A nanobody against a Rieske domain-containing protein

The target is a Rieske domain-containing protein from Chloroflexota: MEIPEKKLNENEFYLRDIPTGGIRLIQFNSHRVAVYNVSGKFYATSEECTHAGGPLSEGVLKENEVVCPWHDSCFNVITGAVTCPPADEPLKTYQVIINGDIGRIEIAS

The starting nanobody, numbered sequentially rather than by an antibody scheme, is: QVQLVESGGGLVQAEGSLRLSCLVSGDIGRQYILGWYRQAPGKQREFVARIGTYGSTYYADSVRGRFTISKDNSKKTLYLQMGSLQPEDTAVYYCRLGGLNEYWGQGTQVTVSS

Predicted starting complex, target first:
């Protein structure tokens, strides 16, 4: 068993743990946030699809669009905008601050 | 390349059970959605159940509580446990992989007699 380089805060993640095209659920406090690796750039949205609450981290990332696993609603992960029905409301997005090999999700900034 | 092969279909009496399997071969990527769909004669193919990358499940209302979708990553196999089967469950059942590309199996017949 290897010990991590640094103990992470709950809103932090190692960049290497989310490979290109991957999605990871990060939970901290009362927040559930999906983090996406789009060709080495990291973006974050609310985890729940705005249609029926489907878990976006369980879906598919096609370039900068996520496909919800429940009903195939799609969203631009950079802007949160709906790109495919049945969802009709955008996702919340969050800033991801990169420091070295660690990403940090910022709330309400 | 990616292939999906269903098995486990057959004839069963009403209120009976069946377990369908879908063997998945090839590279399916890091993020994917596996699912079961069915098509009765003269009807459109309809959604039955889906399971996401990390195991989150979702069911059509008509099968919720009676069917269970699951997967075994080590065997690369998707399952559908079907219980309390009724004649209206009669259909060809298809395995589907959603991801960068969409793939379908050839289907397996399930027939529920009264």
């Amino acid at each position: 068993m290897e010990i991590p380089e640094k103990k992470l805060n709950e809103n932090e993640f190692y960049l290497r743990d989310i490979p290109t095209g991957g999605i990871r659920l990060i939970q901290f406090n009362s927040h559930r946030v999906a983090v996406y690796n789009v060709s080495g750039k990291f973006y974050a949205t609310s985890e729940e699809c705005t249609h029926a609450g489907g878990p976006l981290s369980e879906g598919v990332l096609k370039e900068n669009e996520v496909v919800c696993p429940w009903h195939d609603s799609c969203f631009n992960v950079i802007t949160g905008a709906v790109t495919c029905p049945p969802a009709d409301e955008p996702l919340k997005t969050y800033q991801v601050i990169i420091n070295g090999d660690i990403g940090r999700i910022e709330i309400a900034s | 390349q990616v292939q999906l092969v269903e098995s486990g279909g057959g004839l069963v009496q009403a209120e009976g059970s069946l377990r369908l399997s879908c063997l998945v071969s090839g590279d399916i990527g890091r993020q994917y959605i596996l699912g079961w769909y069915r098509q009765a004669p003269g009807k459109q193919r309809e959604f039955v159940a889906r399971i996401g990358t990390y195991g989150s499940t979702y069911y059509a209302d008509s099968v919720r509580g009676r069917f269970t979708i699951s997967k075994d990553n080590s065997k690369k196999t998707l399952y559908l446990q079907m219980g309390s089967l009724q004649p209206e469950d009669t259909a060809v059942y298809y395995c589907r992989l959603g991801g960068l590309n969409e793939y379908w199996g050839q289907g397996t017949q399930v027939t529920v007699s009264s």

All structures and changes in binding described here come from computation, not experiment.

The first round puts isoleucine in place of the binder's Arg30, in CDR1, and serine in place of Gly99, in CDR3. The modelled interface improves greatly. Arginine rests against target Pro19, whereas isoleucine also covers Gly21 and Gly22, an uncharged patch that plausibly suits a compact hydrophobic side chain. Residue 99 only grazes target Val60 and Lys62 either way. The contacts point to position 30, though the mutations are not tested apart. This design becomes the template, the running best on which further mutations are made.

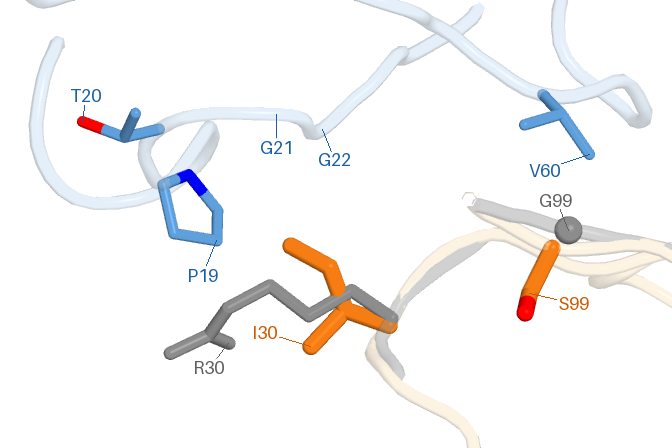
Isoleucine for Arg30 and serine for Gly99, with old side chains gray, new ones orange, and target Pro19 to Gly22 and Val60 blue. Only one of the repeated predictions is pictured each time, with dashes for its possible hydrogen bonds; the text goes by what most predictions agree on, which may be fewer bonds.

With histidine in place of Arg96 in CDR3, the design ranks higher and becomes the template. Neither side chain makes steady contact with the target, so the contacts do not explain the gain.

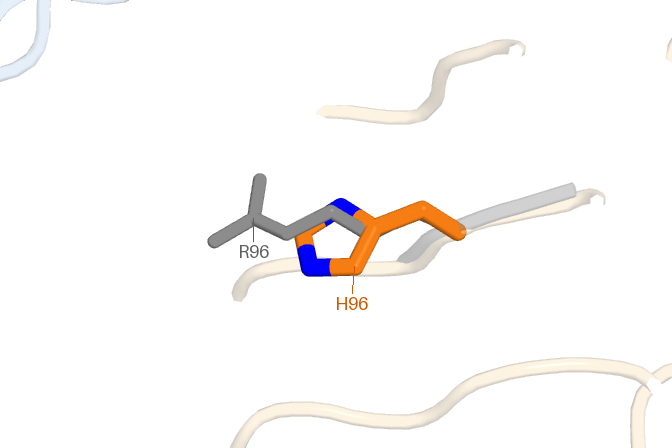
Histidine for Arg96, with no target residue near enough to draw.

The third round combines valine in place of Ile33, leucine in place of Gly98 and threonine in place of Ser99. The result is predicted to bind far better. Leucine settles against target Val60, which glycine hardly reaches, and probably buries more nonpolar surface. Valine gives up isoleucine's contact with Val60 but stays against target Gly59 and Pro69, while residue 99 remains peripheral. The credit cannot be divided, and all three mutations enter the template.

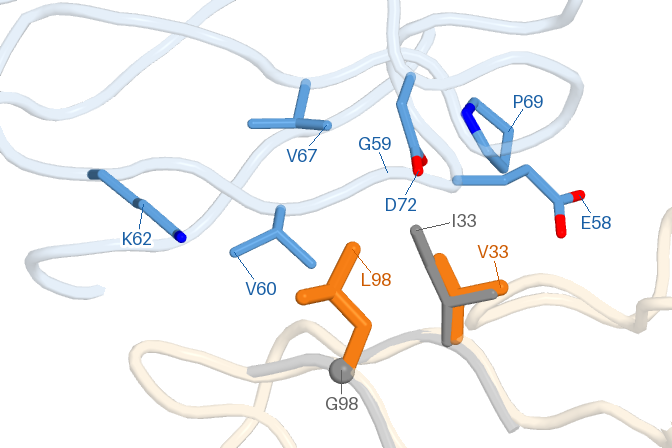
Valine for Ile33 and leucine for Gly98, near target Gly59, Val60 and Pro69.

Next come arginine in place of Gln31 and serine in place of Thr99, and the design ranks far lower. Binder Gln31 lies against target Gly22 and Ile23 and hydrogen-bonds to the backbone of Ile23, Ser57 and Gly59. The variant cannot be placed reliably on the target. Since earlier templates tolerate serine at 99, suspicion falls on arginine, which is longer than glutamine and lacks its hydrogen-bond-accepting side-chain oxygen. The template stands.

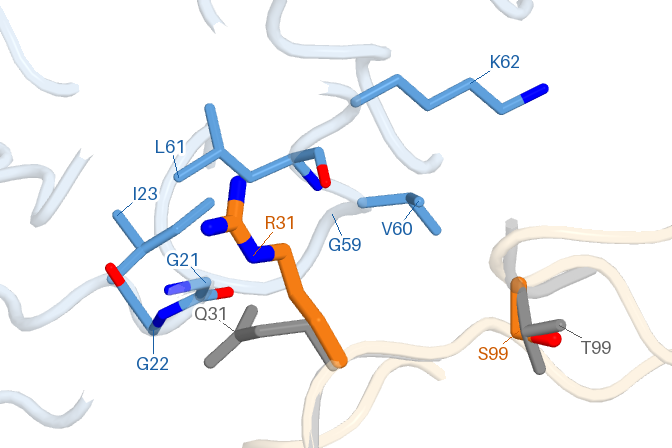
Arginine for Gln31 and serine for Thr99, overlaid on the template's pose near target Gly22, Ile23, Gly59 and Val60.

Serine in place of the binder's Thr57, in CDR2, leaves the ranking about level. Both residues merely brush target Trp70, so threonine's methyl group seems to matter little. The mutation is not kept.

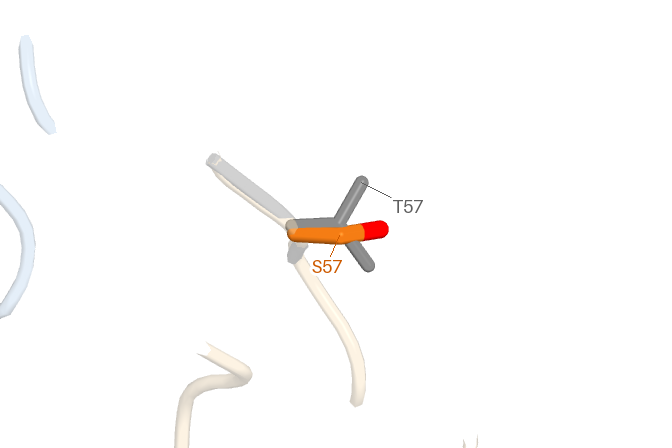
Serine for Thr57, with no target residue near enough to draw.

When alanine goes in place of Ile30 and serine in place of Gly55, the modelled interface deteriorates. Alanine loses the contacts with target Pro19, Gly21 and Gly22, presumably being too short. Residue 55 keeps its backbone hydrogen bond to target Glu58, but nearby binder Thr53 loses its packing against Glu58 and its bonds to that residue's backbone. Either mutation could be responsible, and both are dropped.

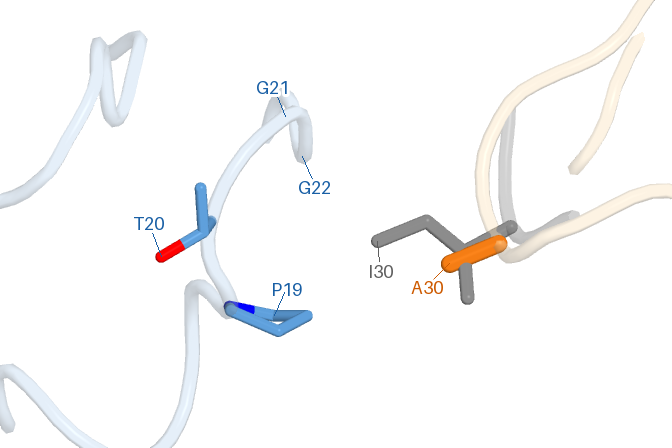
Alanine for Ile30, beside target Pro19 to Gly22.

Valine in place of Tyr54 is predicted to make binding far worse. The tyrosine lies along target Arg24, Ser57 and Glu58 and hydrogen-bonds to Arg24 and the backbone of Ile23. Valine retains only the packing and main-chain hydrogen bond with Glu58. This single mutation suggests that the ring's reach and its hydroxyl tip are valuable, and the template keeps its tyrosine.

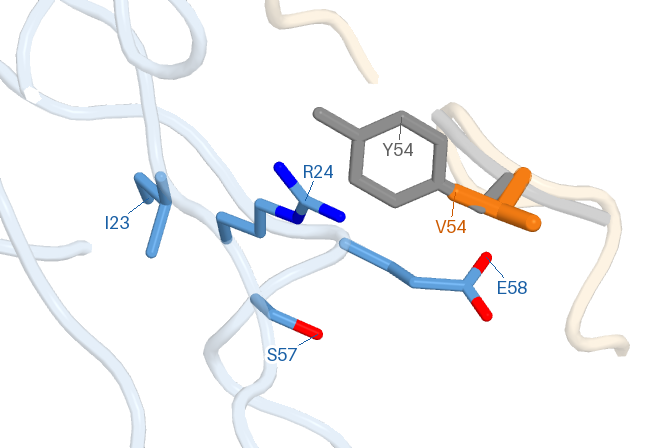
Valine for Tyr54, with target Ile23, Arg24, Ser57 and Glu58.

The eighth round sets threonine in place of Ile30, glutamine in place of Thr57 and glycine in place of Tyr58. It ranks far lower and is discarded. Threonine only skims target Pro19, and glutamine finds no steady partner. Glycine forfeits the tyrosine's contact with target Trp70 and His71, including a hydrogen bond to the histidine. Uncovering both a nonpolar patch and an aromatic one probably accounts for the fall.

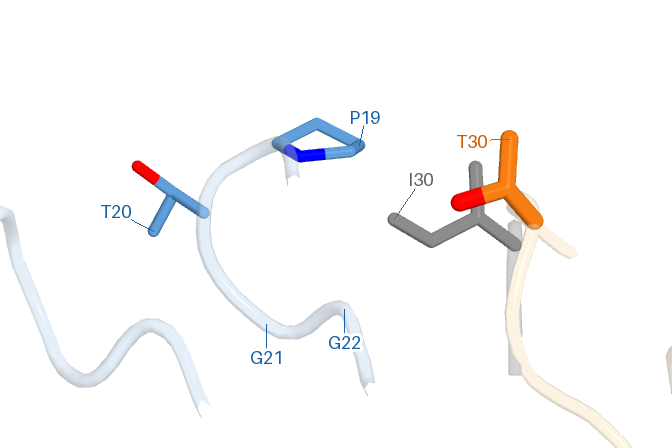
Threonine for Ile30, beside target Pro19 to Gly22.

With asparagine in place of Gln31, the modelled interface deteriorates sharply. Asparagine still touches target Ile23 but loses Gly22 and the hydrogen bonds to the target backbone, and binder Thr53 again loses much of its hold on target Glu58. The amide is the same, only one methylene closer to the main chain, so reach appears to be critical. Glutamine stays.

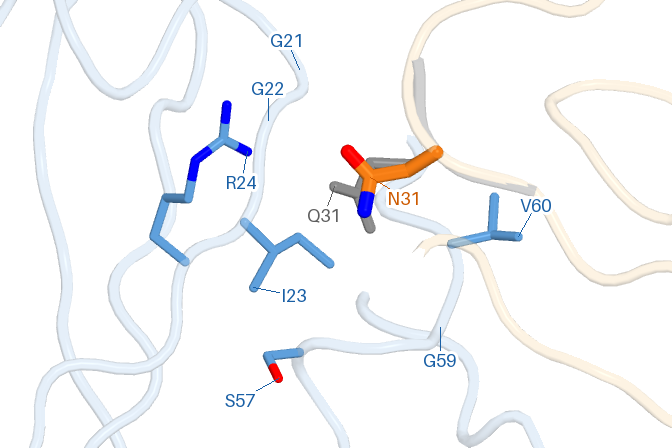
Asparagine for Gln31, among target Gly22, Ile23, Ser57 and Gly59.

A variant with methionine in place of Val33, histidine in place of Thr53 and tyrosine in place of Thr99 ranks far below the template. Methionine adds contact with target Val60, and tyrosine stays marginal. Histidine keeps the main-chain bonds to target Glu58 but lacks threonine's packing and side-chain hydrogen bond there. Elsewhere, binder Arg50 gains packing with target Pro69 and binder Ser56 a bond to Glu58, while binder Tyr54 and Leu100 no longer press against target Arg24 and Lys62, respectively. The new contacts apparently do not make up for those lost.

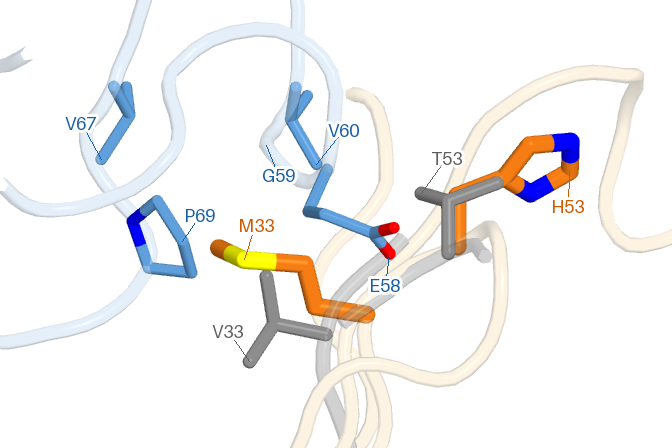
Methionine for Val33 and histidine for Thr53, near target Glu58, Val60 and Pro69.

Tryptophan in place of Gly52, with proline in place of Tyr54, is predicted to bind far worse, and no dependable binding mode emerges. Proline has neither the aromatic ring nor a backbone NH to offer target Glu58. Binder Gly52 sits at the fringe of that glutamate, where tryptophan may not fit.

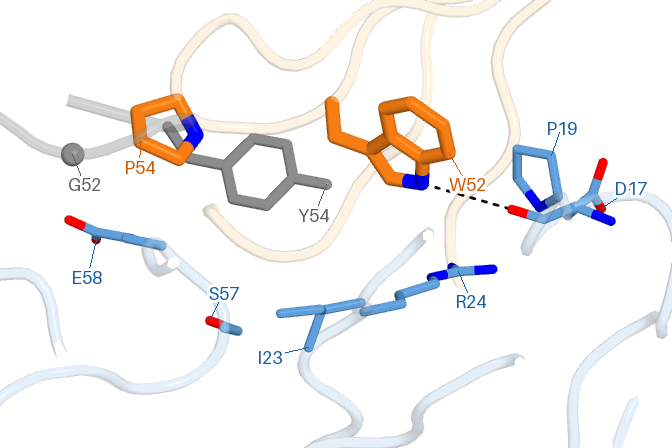
Tryptophan for Gly52 and proline for Tyr54, near target Ile23, Arg24 and Glu58.

The twelfth round introduces histidine in place of Val33, leucine in place of Arg50 and tryptophan in place of Leu98. This design ranks far lower, and its position on the target is uncertain. Leucine cannot reproduce the arginine's salt bridge to target Asp72 or its hydrogen bond to the backbone of Pro69. The new rings may also crowd target Gly59, Val60 and Pro69, where the template has smaller aliphatic groups.

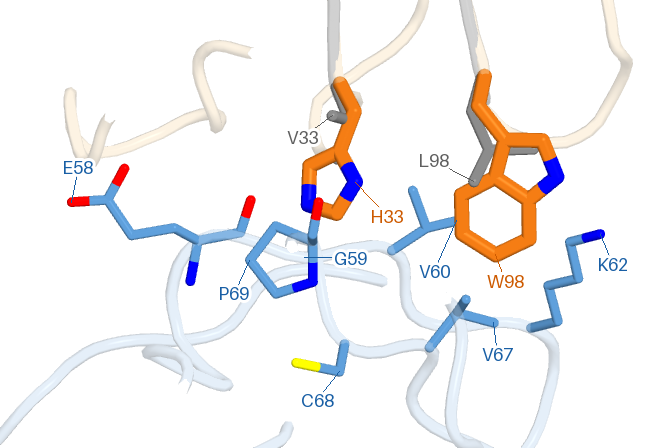
Histidine for Val33 and tryptophan for Leu98, overlaid on the template's pose near target Gly59, Val60 and Pro69.

With aspartate in place of Tyr54 and lysine in place of Leu98, predicted binding is far worse. The model settles on no clear arrangement, so only the old contacts offer clues. Aspartate would put a negative charge beside target Glu58, and lysine a positive one by nonpolar target Val60, both plausibly unfavorable.

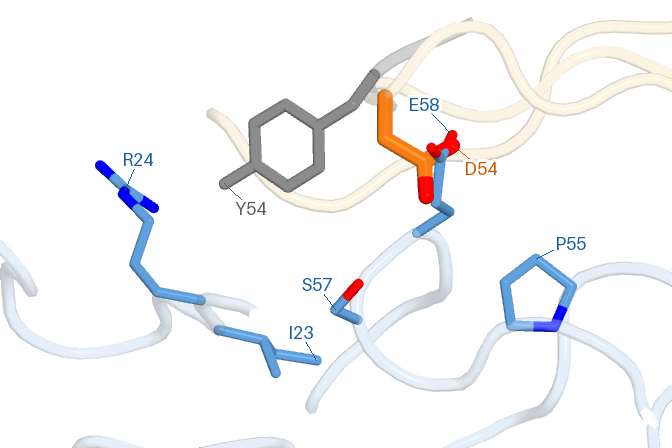
Aspartate for Tyr54, overlaid on the template's pose near target Arg24, Ser57 and Glu58.

Lysine in place of Gly55 and phenylalanine in place of Ser56 together rank far lower, again without a trustworthy placement. Both original residues hydrogen-bond to target Glu58 through their backbone, and the serine also nestles against it. Bulky side chains may disturb this close-fitting turn.

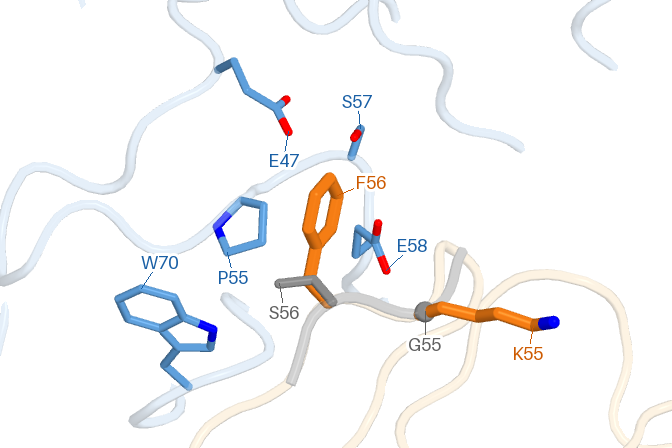
Lysine for Gly55 and phenylalanine for Ser56, overlaid on the template's pose near target Pro55, Glu58 and Trp70.

The fifteenth round pairs arginine in place of Gln31 with phenylalanine in place of Tyr54. The design is predicted to bind far worse, and its contacts cannot be assigned with confidence. Arginine probably disrupts the glutamine's bonds to the target backbone, as suspected before. Phenylalanine lacks the hydroxyl that bonds to target Ile23 and Arg24, but its separate cost is unknown.

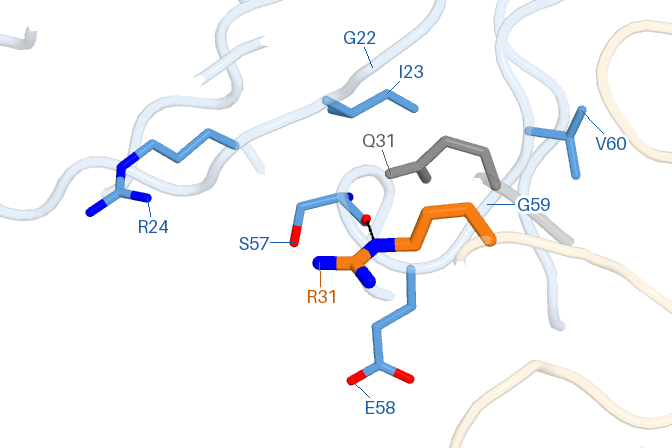
Arginine for Gln31, among target Gly22, Ile23, Ser57 and Gly59.

Aspartate in place of Leu100, on the same template, ranks lower. Leucine leans against target Lys62, whereas aspartate scarcely meets Lys62 or Val60 and forms no salt bridge. The lysine seems more useful here for its hydrocarbon stem than for its charge.

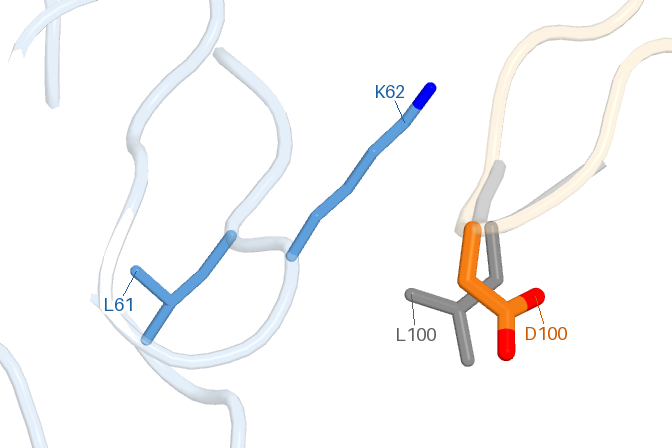
Aspartate for Leu100, beside target Leu61 and Lys62.

Then come lysine in place of Tyr54, leucine in place of Gly55 and alanine in place of Ser56. The modelled interface deteriorates greatly. All three keep their backbone bonds to target Glu58, and lysine even bonds to the backbone of target Ile23, but the contacts with target Arg24 and Ser57 disappear. Binder Thr53 also loses its bonds to the Glu58 backbone, and binder Ile30 parts from target Gly21. Length alone, it seems, may not replace the tyrosine ring.

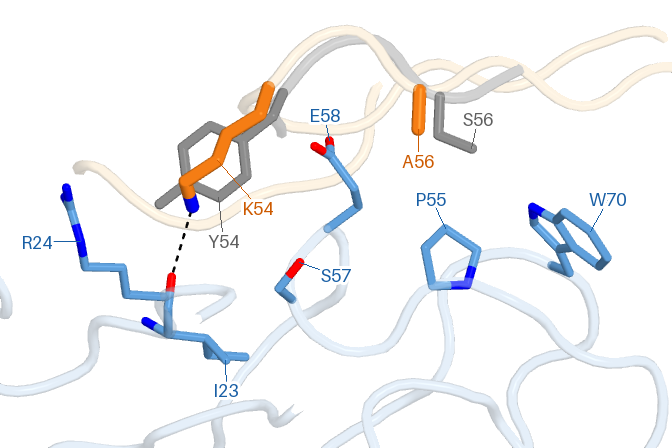
Lysine for Tyr54 and alanine for Ser56, near target Ile23, Arg24, Ser57 and Glu58.

Asparagine in place of Thr99 leaves predicted binding essentially unchanged, and the template stands. Either residue sits at the edge of target Val60 and Lys62. Binder Ile30 loses its contact with target Gly21, which suggests that this particular contact is dispensable.

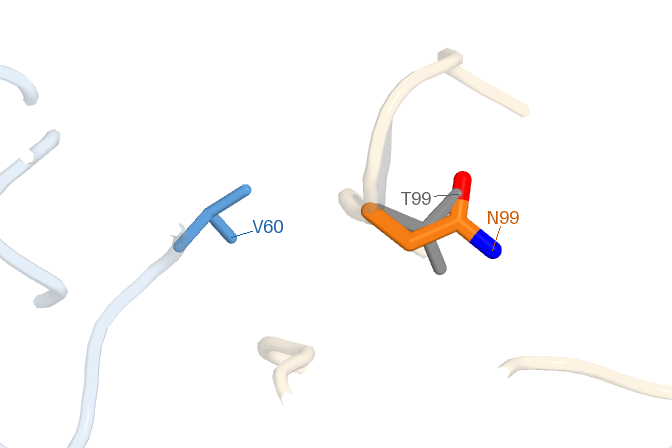
Asparagine for Thr99, near target Val60.

The nineteenth round puts tyrosine in place of Gln31, lysine in place of Arg50 and threonine in place of Ser56. The variant ranks far lower and yields no reliable complex. Tyrosine is unlikely to reproduce the glutamine's hydrogen bonds, lysine may not span target Pro69 and Asp72 as arginine does, and threonine adds bulk by target Glu58. Their effects cannot be separated.

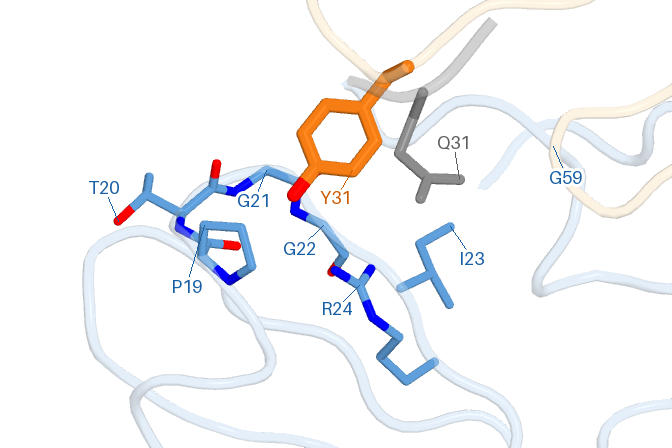
Tyrosine for Gln31, overlaid on the template's pose near target Gly22, Ile23 and Gly59.

The best design is the template from the third round, carrying Ile30, Val33, His96, Leu98 and Thr99. It is predicted to bind far better than the starting nanobody, and its interface is modelled with confidence.

Its sequence is: QVQLVESGGGLVQAEGSLRLSCLVSGDIGIQYVLGWYRQAPGKQREFVARIGTYGSTYYADSVRGRFTISKDNSKKTLYLQMGSLQPEDTAVYYCHLLTLNEYWGQGTQVTVSS

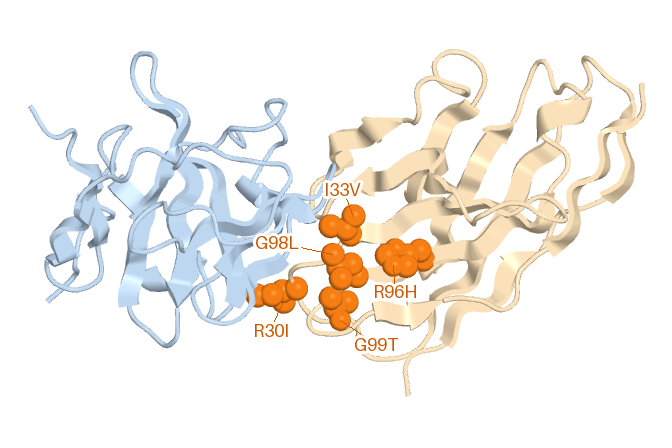
The final complex, with the target pale blue, the binder pale orange and side chains that differ from the start as orange spheres.

The predictions favor a binder with a precise polar center. Glutamine at binder position 31 reaches the target backbone, and tyrosine at 54 spans target Ile23, Arg24, Ser57 and Glu58; a single mutation at either carries a large predicted cost. Binder residues 53 to 56 hold target Glu58 largely through their main chain, and fare best with threonine, glycine and serine around the tyrosine. Binder Arg50, opposite target Asp72, and binder Tyr58, against target Trp70 and His71, also look worth keeping, although they are changed only alongside other residues.

Around that center, the predictions favor aliphatic side chains on the binder: isoleucine at 30 for target Pro19 to Gly22, valine at 33 for Gly59 and Pro69, leucine at 98 for Val60 and leucine at 100 for Lys62. Histidine is preferred to arginine at binder position 96 for no evident reason, and positions 57 and 99 tolerate small polar exchanges. The predictions weigh against altering the reach of residue 31, removing the tyrosine at 54, adding bulk to the CDR2 turn, and putting charges where the CDR3 leucines meet the target.